A nanobody against an EF-Tu-like domain protein from Blastopirellula marina

A binder to this site had to cover exposed hydrophobic side chains on β-strands and adjoining loops while accommodating the charged and polar groups among them. Burying nonpolar surface is favorable, but burying a carboxylate or backbone amide without a partner is costly. The target was a translation elongation factor EF-Tu-like domain-containing protein from Blastopirellula marina. All structures and outcomes here came from structure prediction, and none was measured in a laboratory.

Target sequence: MQFTVEEVFYIQPPVDRVVLVGTITNGTVRVGDKLVVHTSAGPVDVDVDNIESIQQGDLKQASKGQQVGLTLTGIRSDQPSKGDRVTPRGGA

Starting nanobody: QVQLVESGGGLVQAGGSLRLSCAASGFTSPWYIGYWYRQAPGKEREWVAAITFGGSNTEYADSVKGRFTISRDNAKNTVYLQMNSLKPEDTAVYYCYVQSGGNYWGQGTQVTVSA

Modelled complex:
Amino acid sequence: MQFTVEEVFYIQPPVDRVVLVGTITNGTVRVGDKLVVHTSAGPVDVDVDNIESIQQGDLKQASKGQQVGLTLTGIRSDQPSKGDRVTPRGGA
Amino acid sequence: QVQLVESGGGLVQAGGSLRLSCAASGFTSPWYIGYWYRQAPGKEREWVAAITFGGSNTEYADSVKGRFTISRDNAKNTVYLQMNSLKPEDTAVYYCYVQSGGNYWGQGTQVTVSA
Repeated sequence: MQFTVEEVFYIQPPVDRVVLVGTITNGTVRVGDKLVVHTSAGPVDVDVDNIESIQQGDLKQASKGQQVGLTLTGIRSDQPSKGDRVTPRGGA
Repeated sequence: QVQLVESGGGLVQAGGSLRLSCAASGFTSPWYIGYWYRQAPGKEREWVAAITFGGSNTEYADSVKGRFTISRDNAKNTVYLQMNSLKPEDTAVYYCYVQSGGNYWGQGTQVTVSA
């Protein structure tokens, strides 16, 4: 699985959520997956809380070619940038 | 350029309902987050509700939860706030706010709830 970040959103407190919009470039991502965001300052471990598409709303999973918003826990909005890659935790 | 125009405010008796609209123009992408804020006289602006891209993820301030519903129609680039069971303490200017590559505010629409 591989996802490329196209835009970073921060939903302000009290919601306090980071959402990465991007495209699945390989494999499949699922709600509950444990991923790594490869930032310029190093890898950041994250959990997928939600997956959202414009056309289909909330998804349980998304696959290659789909553009989605990934709601993540474990990351601050100032850590990721456009172009960052997201891969499975543990190299899966 | 991005412009936000609120409408639907007015005077209503307690227990009544209003529906606010926020028409957005000039966006080049459907990837935006919509919000409603409000500001009562003499108070700081406070967050009311938020809605994400596809419309299925919504969040509310505790003071309005169960009474207000945020929604959006992406075909019309419009964000809505359905306000039910209105109380005098809901009296405020209501502002639309949109986050997409920048931060955009509407001019506000007055809601007045009489006892």

Both chains are numbered sequentially, without an antibody numbering scheme. Initially, the binder's CDR1 placed P30 and W31 against target I54, and I33 against target F9 and I11. In CDR2, F53 lay on target F9, V19, V21 and E52, beside polar residues bonded to target N50, E52 and D58. Framework Y37 and W47 reached the target loop from Q12 to V15, and Q99 in CDR3 bonded to the target's Y10 backbone. Each candidate made paired changes to the binder and was compared with the working design, the best obtained so far.

(1) P30F/Y35N left predicted affinity essentially unchanged, and the starting sequence remained the working design. Phenylalanine rested on target I54 as proline had. Y35 had only grazed target Y10, I11 and Q12, and the shorter asparagine grazed Q12 alone. Binder W47 gained packing on target Q12, while W31 and F53 lost theirs on target S53 and E52, respectively, so these effects may have cancelled.

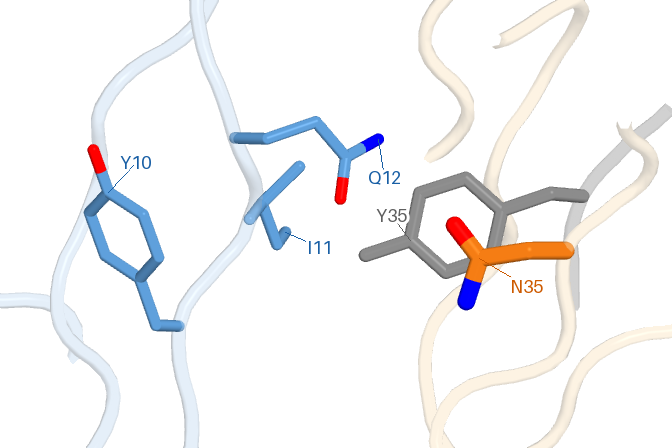
Y35N beside target Y10, I11 and Q12, with the old side chain in gray, the new in orange and target residues in blue. The close-ups each come from a single predicted structure, whose polar contacts are dashed; a bond that most other predictions lack is treated as absent in the text.

(2) W31H/S56K ranked lower and was set aside. In CDR1, histidine still reached target V21, I54 and Q67, but lacked tryptophan's contacts with S53 and V68 and its hydrogen bond to Q67. In CDR2, lysine lay against target D58 without a salt bridge, and the bonds from binder S56 and N57 to that aspartate disappeared. Binder F53 exchanged target F9 for I54 and G69. Either the smaller ring or the lost bonds could have been responsible.

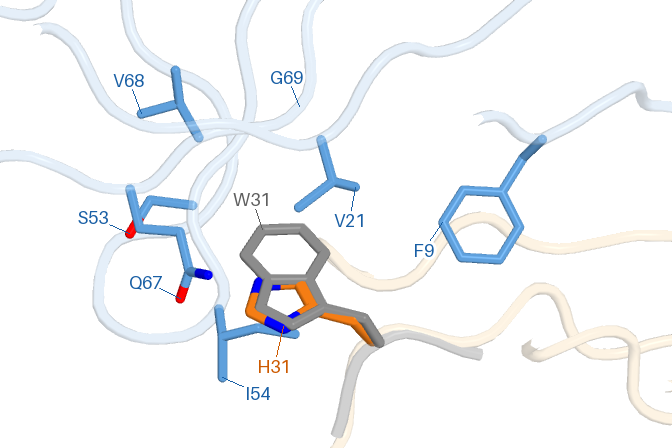
W31H with target V21, S53, I54, Q67 and V68.

(3) P30L/S100G gave a predicted gain and became the working design. Leucine packed on target I54, like proline before it, and position 100 in CDR3 remained at the margin of target E7 and F9. The contacts therefore did not explain the gain. Leucine might have fitted the isoleucine better, or glycine might have let the loop relax.

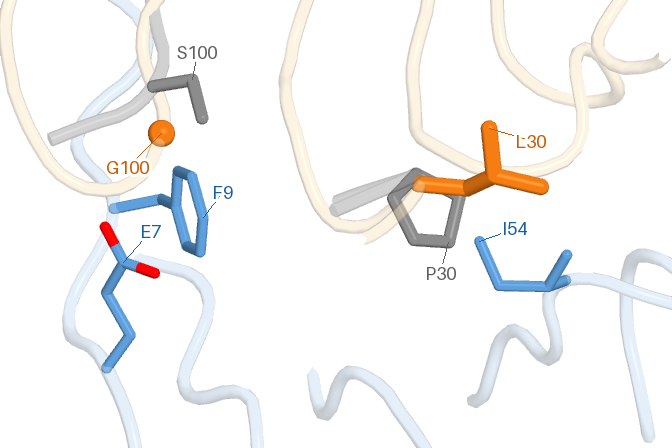
P30L and S100G with target E7, F9 and I54.

(4) Y35F/G55A ranked higher, and both changes were carried forward. In the preceding working design, the Y35 hydroxyl had bonded to the target's Y10 backbone. Phenylalanine instead packed on target I11, and binder Q99 picked up a bond to that backbone, suggesting that a nonpolar ring could be accommodated without stranding a polar group. A55 made no persistent contact, whereas glycine had brushed target E52. Nearby, binder F53 gained a backbone hydrogen bond to E52, and E59 gained packing on target R17. Neither change could be credited alone.

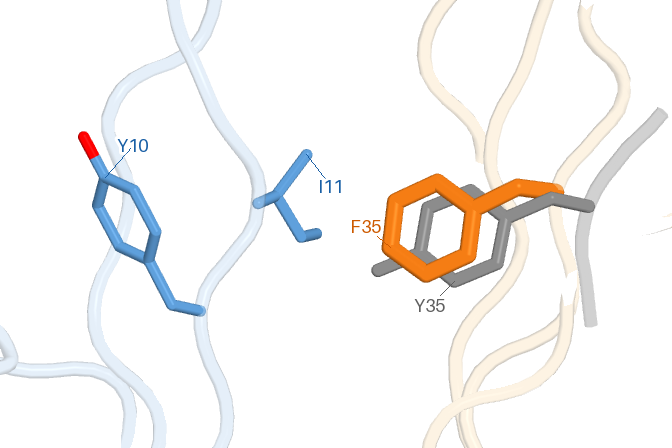
Y35F with target Y10 and I11.

(5) For Y32M/I33L, predicted affinity was lower, and the working design was retained. CDR1 looked much the same: position 32 skimmed target F9, and position 33 packed on F9 and I11. In CDR2, however, F53 and N57 lost their hydrogen bonds to target E52, although S56 gained one, and E59 left target R17. Altered shape in CDR1 may have disturbed the neighboring loop.

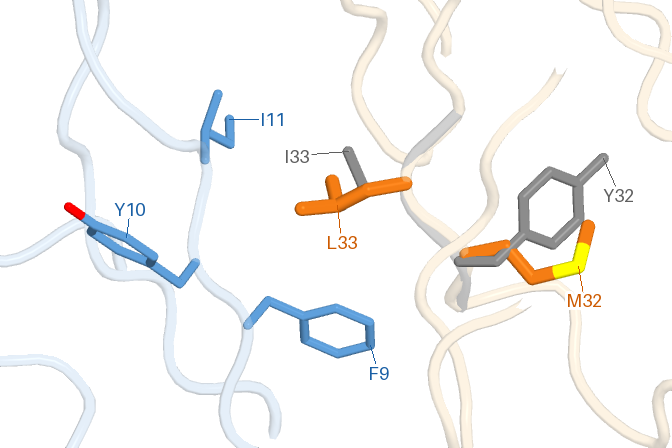
I33L and Y32M with target F9, Y10 and I11.

(6) L30F/A50P produced a large predicted loss and was discarded. The new residues kept their predecessors' partners, target I54 and I11, respectively. Yet binder F53 lost its backbone bond to target E52, and N57 its bonds to E52 and D58. Proline lacks an amide hydrogen and could have distorted the strand entering CDR2. Phenylalanine at 30 had appeared in the neutral first candidate, making proline the likelier cause, though the background differed.

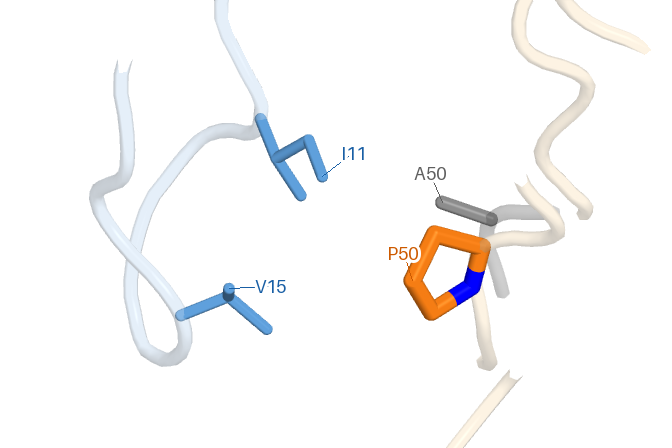
A50P with target I11 and V15.

(7) F35I/G100A ranked far lower and was not kept. Isoleucine scarcely reached target I11, on which phenylalanine had packed, so hydrophobicity without sufficient reach may have been inadequate. Alanine stayed as peripheral to target E7 and F9 as glycine, although it could have restricted the CDR3 backbone.

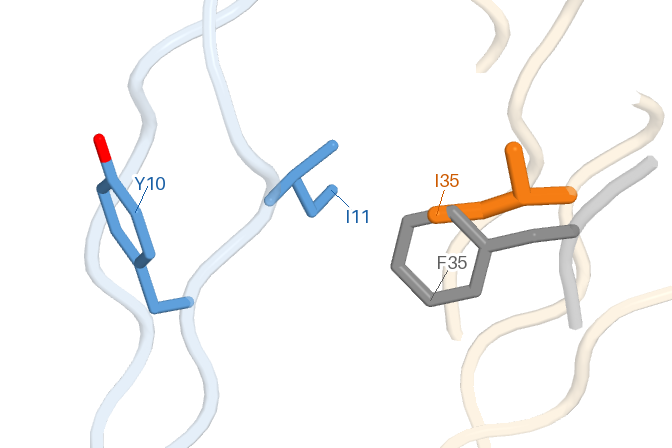
F35I with target Y10 and I11.

(8) With W31K/Q99V, predicted affinity was much lower, and the pair was dropped. The complex could not be placed reliably, leaving the new contacts unknown. Lysine replaced the broad ring covering target V21, S53, I54, Q67 and V68 with a flexible charged chain. Valine removed the amide through which Q99, packed on target F9, had bonded to the Y10 backbone. Either could have undermined the interface.

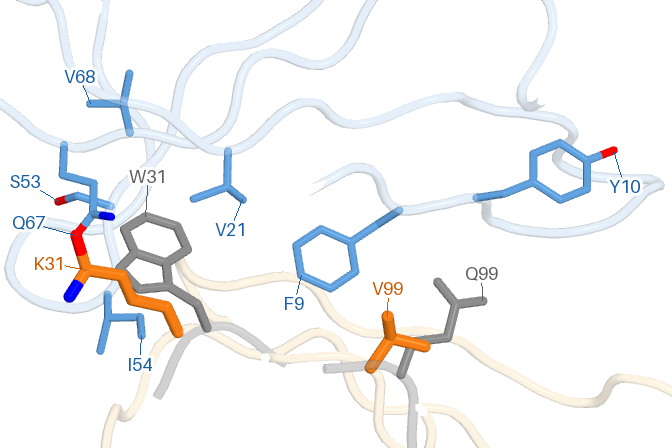
W31K and Q99V with target F9, Y10, V21, I54 and Q67.

(9) L30W/G101Y brought a large predicted loss and was rejected. Tryptophan still lay on target I54. Tyrosine packed on target E7 and F9, but the backbone bond from G101 to E7 was gone. Binder W31 lost target S53 and Q99 lost F9, while S56 gained packing on target D58. The added rings may have displaced better-fitting neighbors.

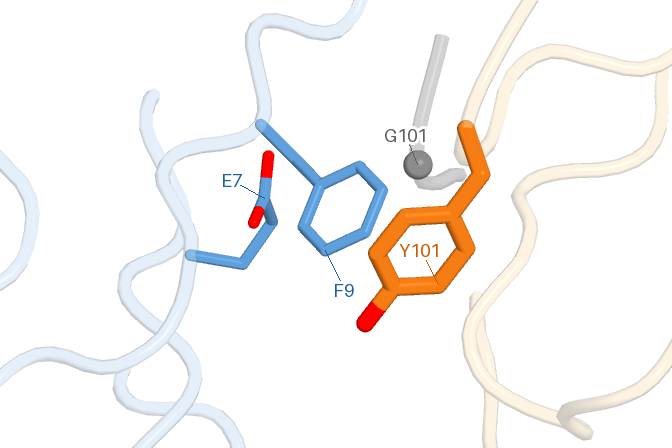
G101Y with target E7 and F9.

(10) L30M/G100N ranked well below the working design, which stood. Methionine made only glancing contact with target I54, and asparagine brushed target E7 but no longer F9. Binder E59 also lost its packing on target R17. Looser CDR1 packing or a less pliable CDR3 was plausible, but these modest differences did not clearly account for so large a fall.

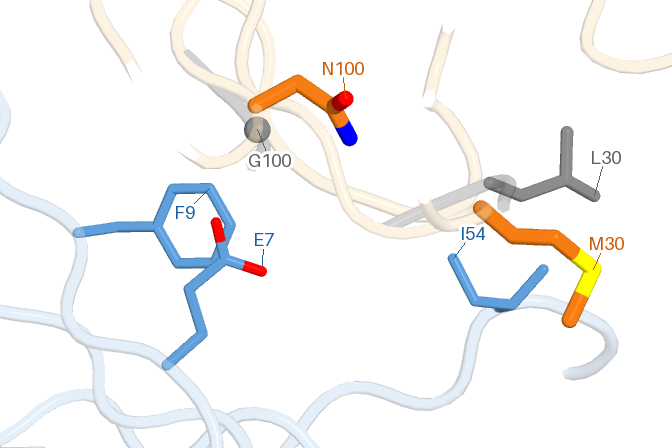
L30M and G100N with target E7, F9 and I54.

(11) Predicted affinity was far lower for W31L/T52R, which was abandoned. Leucine retained target V21, I54 and Q67 but, like histidine, lost S53, V68 and the Q67 hydrogen bond. Arginine replaced threonine's hydrogen bond to target E52 with a salt bridge, packed on I11 and E52, and bonded to target T71. Binder E59 again left target R17. The new charge pair either failed to compensate for the missing indole or brought crowding of its own.

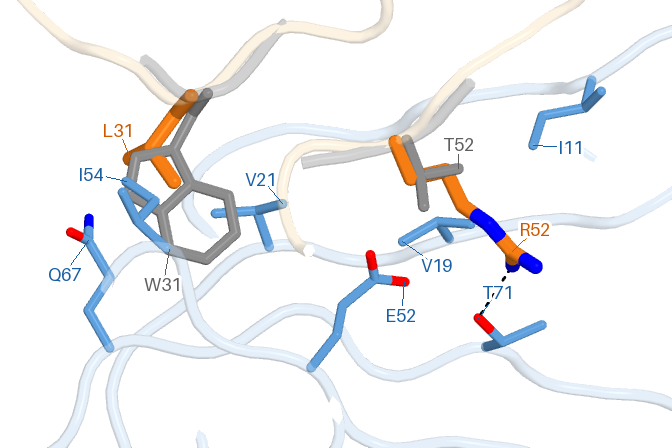
W31L and T52R with target I11, V21, E52, I54, Q67 and T71.

(12) F53L/E59A ranked much lower and was not adopted. No dependable binding arrangement emerged. Binder F53 had covered target F9, V19, V21 and E52, while E59 had packed on V15 and R17 and formed a salt bridge with the arginine. Shrinking both residues presumably weakened hydrophobic and electrostatic anchoring together.

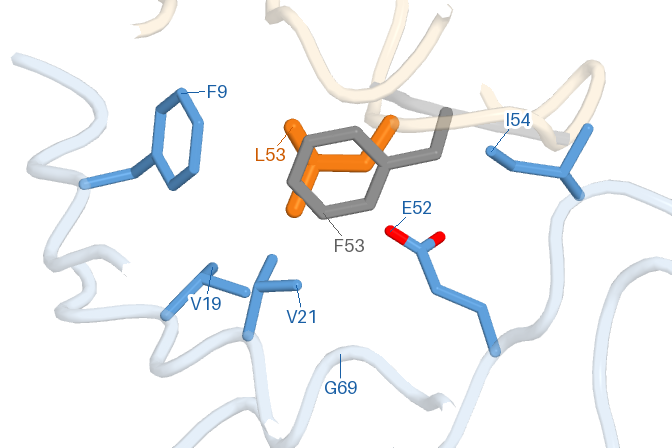
F53L with target F9, V19, V21 and E52.

(13) F53W/G102K resulted in a large predicted loss, so the working design stayed. Tryptophan preserved phenylalanine's contacts and extended to target I54, but binder W31 lost target S53 and E59 lost R17. In CDR3, lysine found no stable partner, even though glycine had skirted the acidic target E7. The larger ring may have crowded W31, or the loop may have needed glycine.

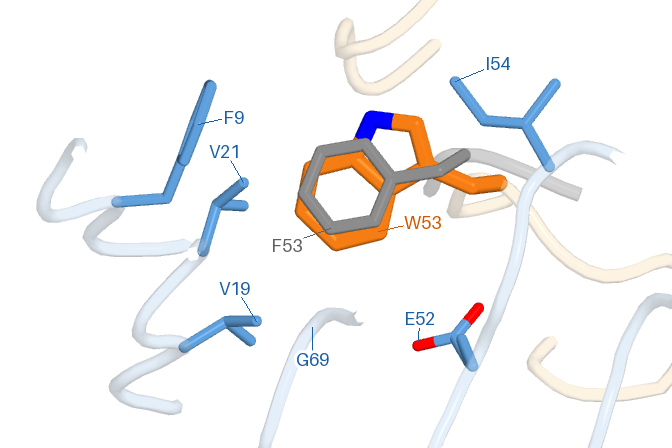
F53W with target F9, V19, V21, E52 and I54.

(14) L30M/A50W ranked far lower and was set aside. This time methionine packed on target I54. Tryptophan added target V15 to alanine's contact with I11, but binder F53 lost both its packing and its backbone bond to target E52, and E59 lost R17. Binder S56 instead bonded to E52 and lay against target G57. As with proline, replacing A50 appeared to shift CDR2.

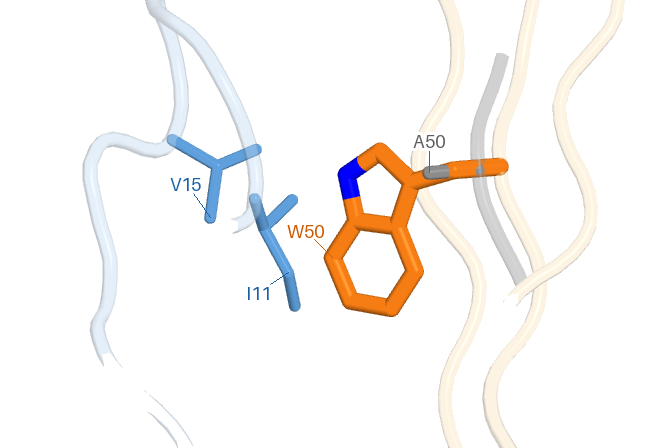
A50W with target I11 and V15.

(15) For S56G/G101D, predicted affinity was much lower, and neither change was kept. Glycine at 56 gave up a marginal contact with target D58, and binder F53 stopped packing on target E52. Aspartate at 101 had no lasting contact, forfeiting the backbone bond to target E7. Repulsion between the carboxylates was a reasonable explanation, though tyrosine had also lost this bond without carrying a charge.

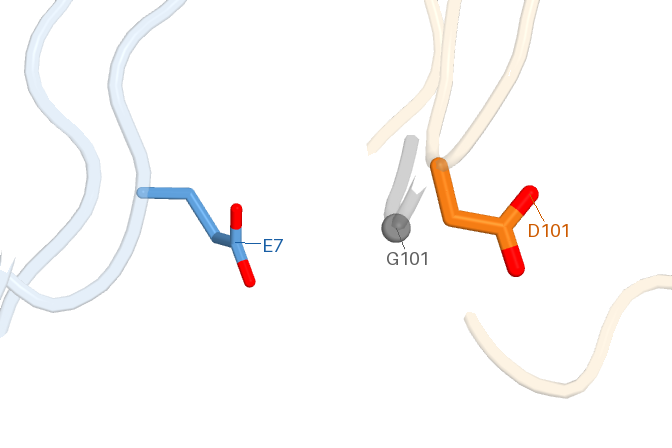
G101D with target E7.

(16) L30N/F35I gave a large predicted loss and was discarded. Asparagine still met target I54, now setting a polar amide against a hydrocarbon. Isoleucine again fell short of packing on target I11. Binder Q99 gained a bond to the target's V8 backbone, while E59 lost R17. Similar outcomes with different partners implicated F35I, although it was never tested alone.

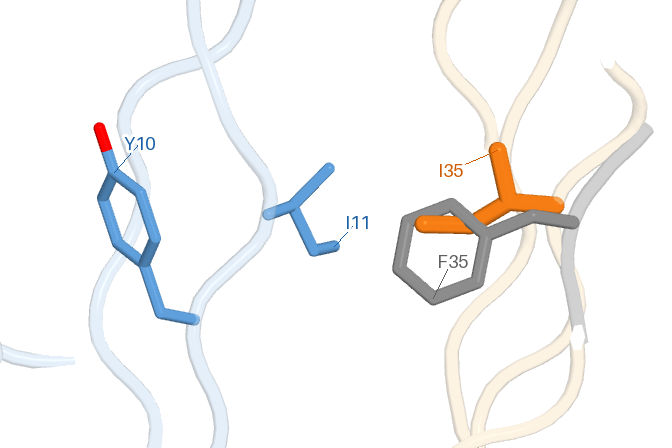
F35I with target Y10 and I11.

(17) G100P/G102D ranked far lower and was not carried forward. Proline packed on target E7 and F9, which glycine had merely grazed, but the intervening binder G101 lost its backbone bond to E7. Aspartate at 102 made no sustained contact. A stiffened loop or an acid near E7 could have outweighed the new packing.

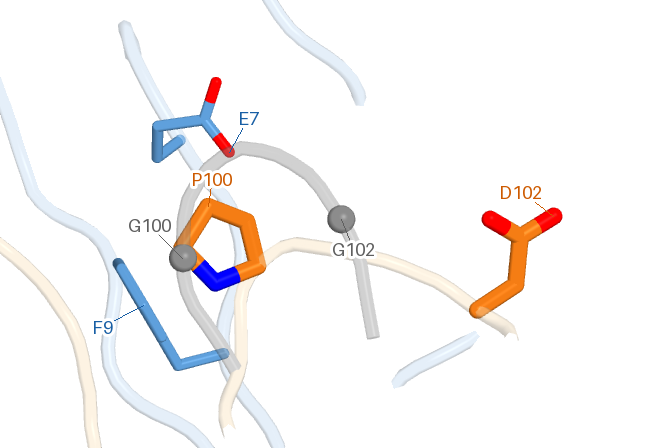
G100P and G102D with target E7 and F9.

The best design was thus the fourth candidate, carrying P30L/Y35F/G55A/S100G. Its interface was modelled with confidence, and its predicted affinity was far higher than that of the starting nanobody.

Final sequence: QVQLVESGGGLVQAGGSLRLSCAASGFTSLWYIGFWYRQAPGKEREWVAAITFGASNTEYADSVKGRFTISRDNAKNTVYLQMNSLKPEDTAVYYCYVQGGGNYWGQGTQVTVSA

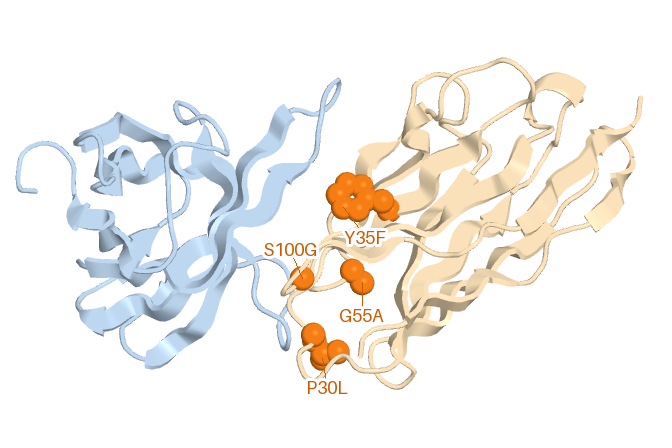
The final complex, with the target in pale blue, the binder in pale orange and side chains that differ from the start as orange spheres.

Because changes came in pairs, preferences at single positions remained inferences. The predictions favored a binder with a fitted hydrophobic center: tryptophan at 31 across target V21, I54 and Q67, phenylalanine at 53 over F9, V19 and V21, and leucine at 30 on I54. Target I11 was best served by isoleucine at 33, phenylalanine at 35 and a small alanine at 50, with framework Y37 and W47 holding the adjacent target loop.

Around that center, the favored design supplied neutral hydrogen-bond donors at 52 and 57 for target E52 and D58, glutamate at 59 for R17, and glutamine at 99 for the Y10 backbone. Glycines at 100 to 102 accompanied a backbone bond to target E7. The predictions argued against shrinking the aromatic anchors, placing proline or bulk at 50, and adding charge or rigidity to the CDR3 glycines. Additional contacts were not favored when they came at the expense of the existing fit.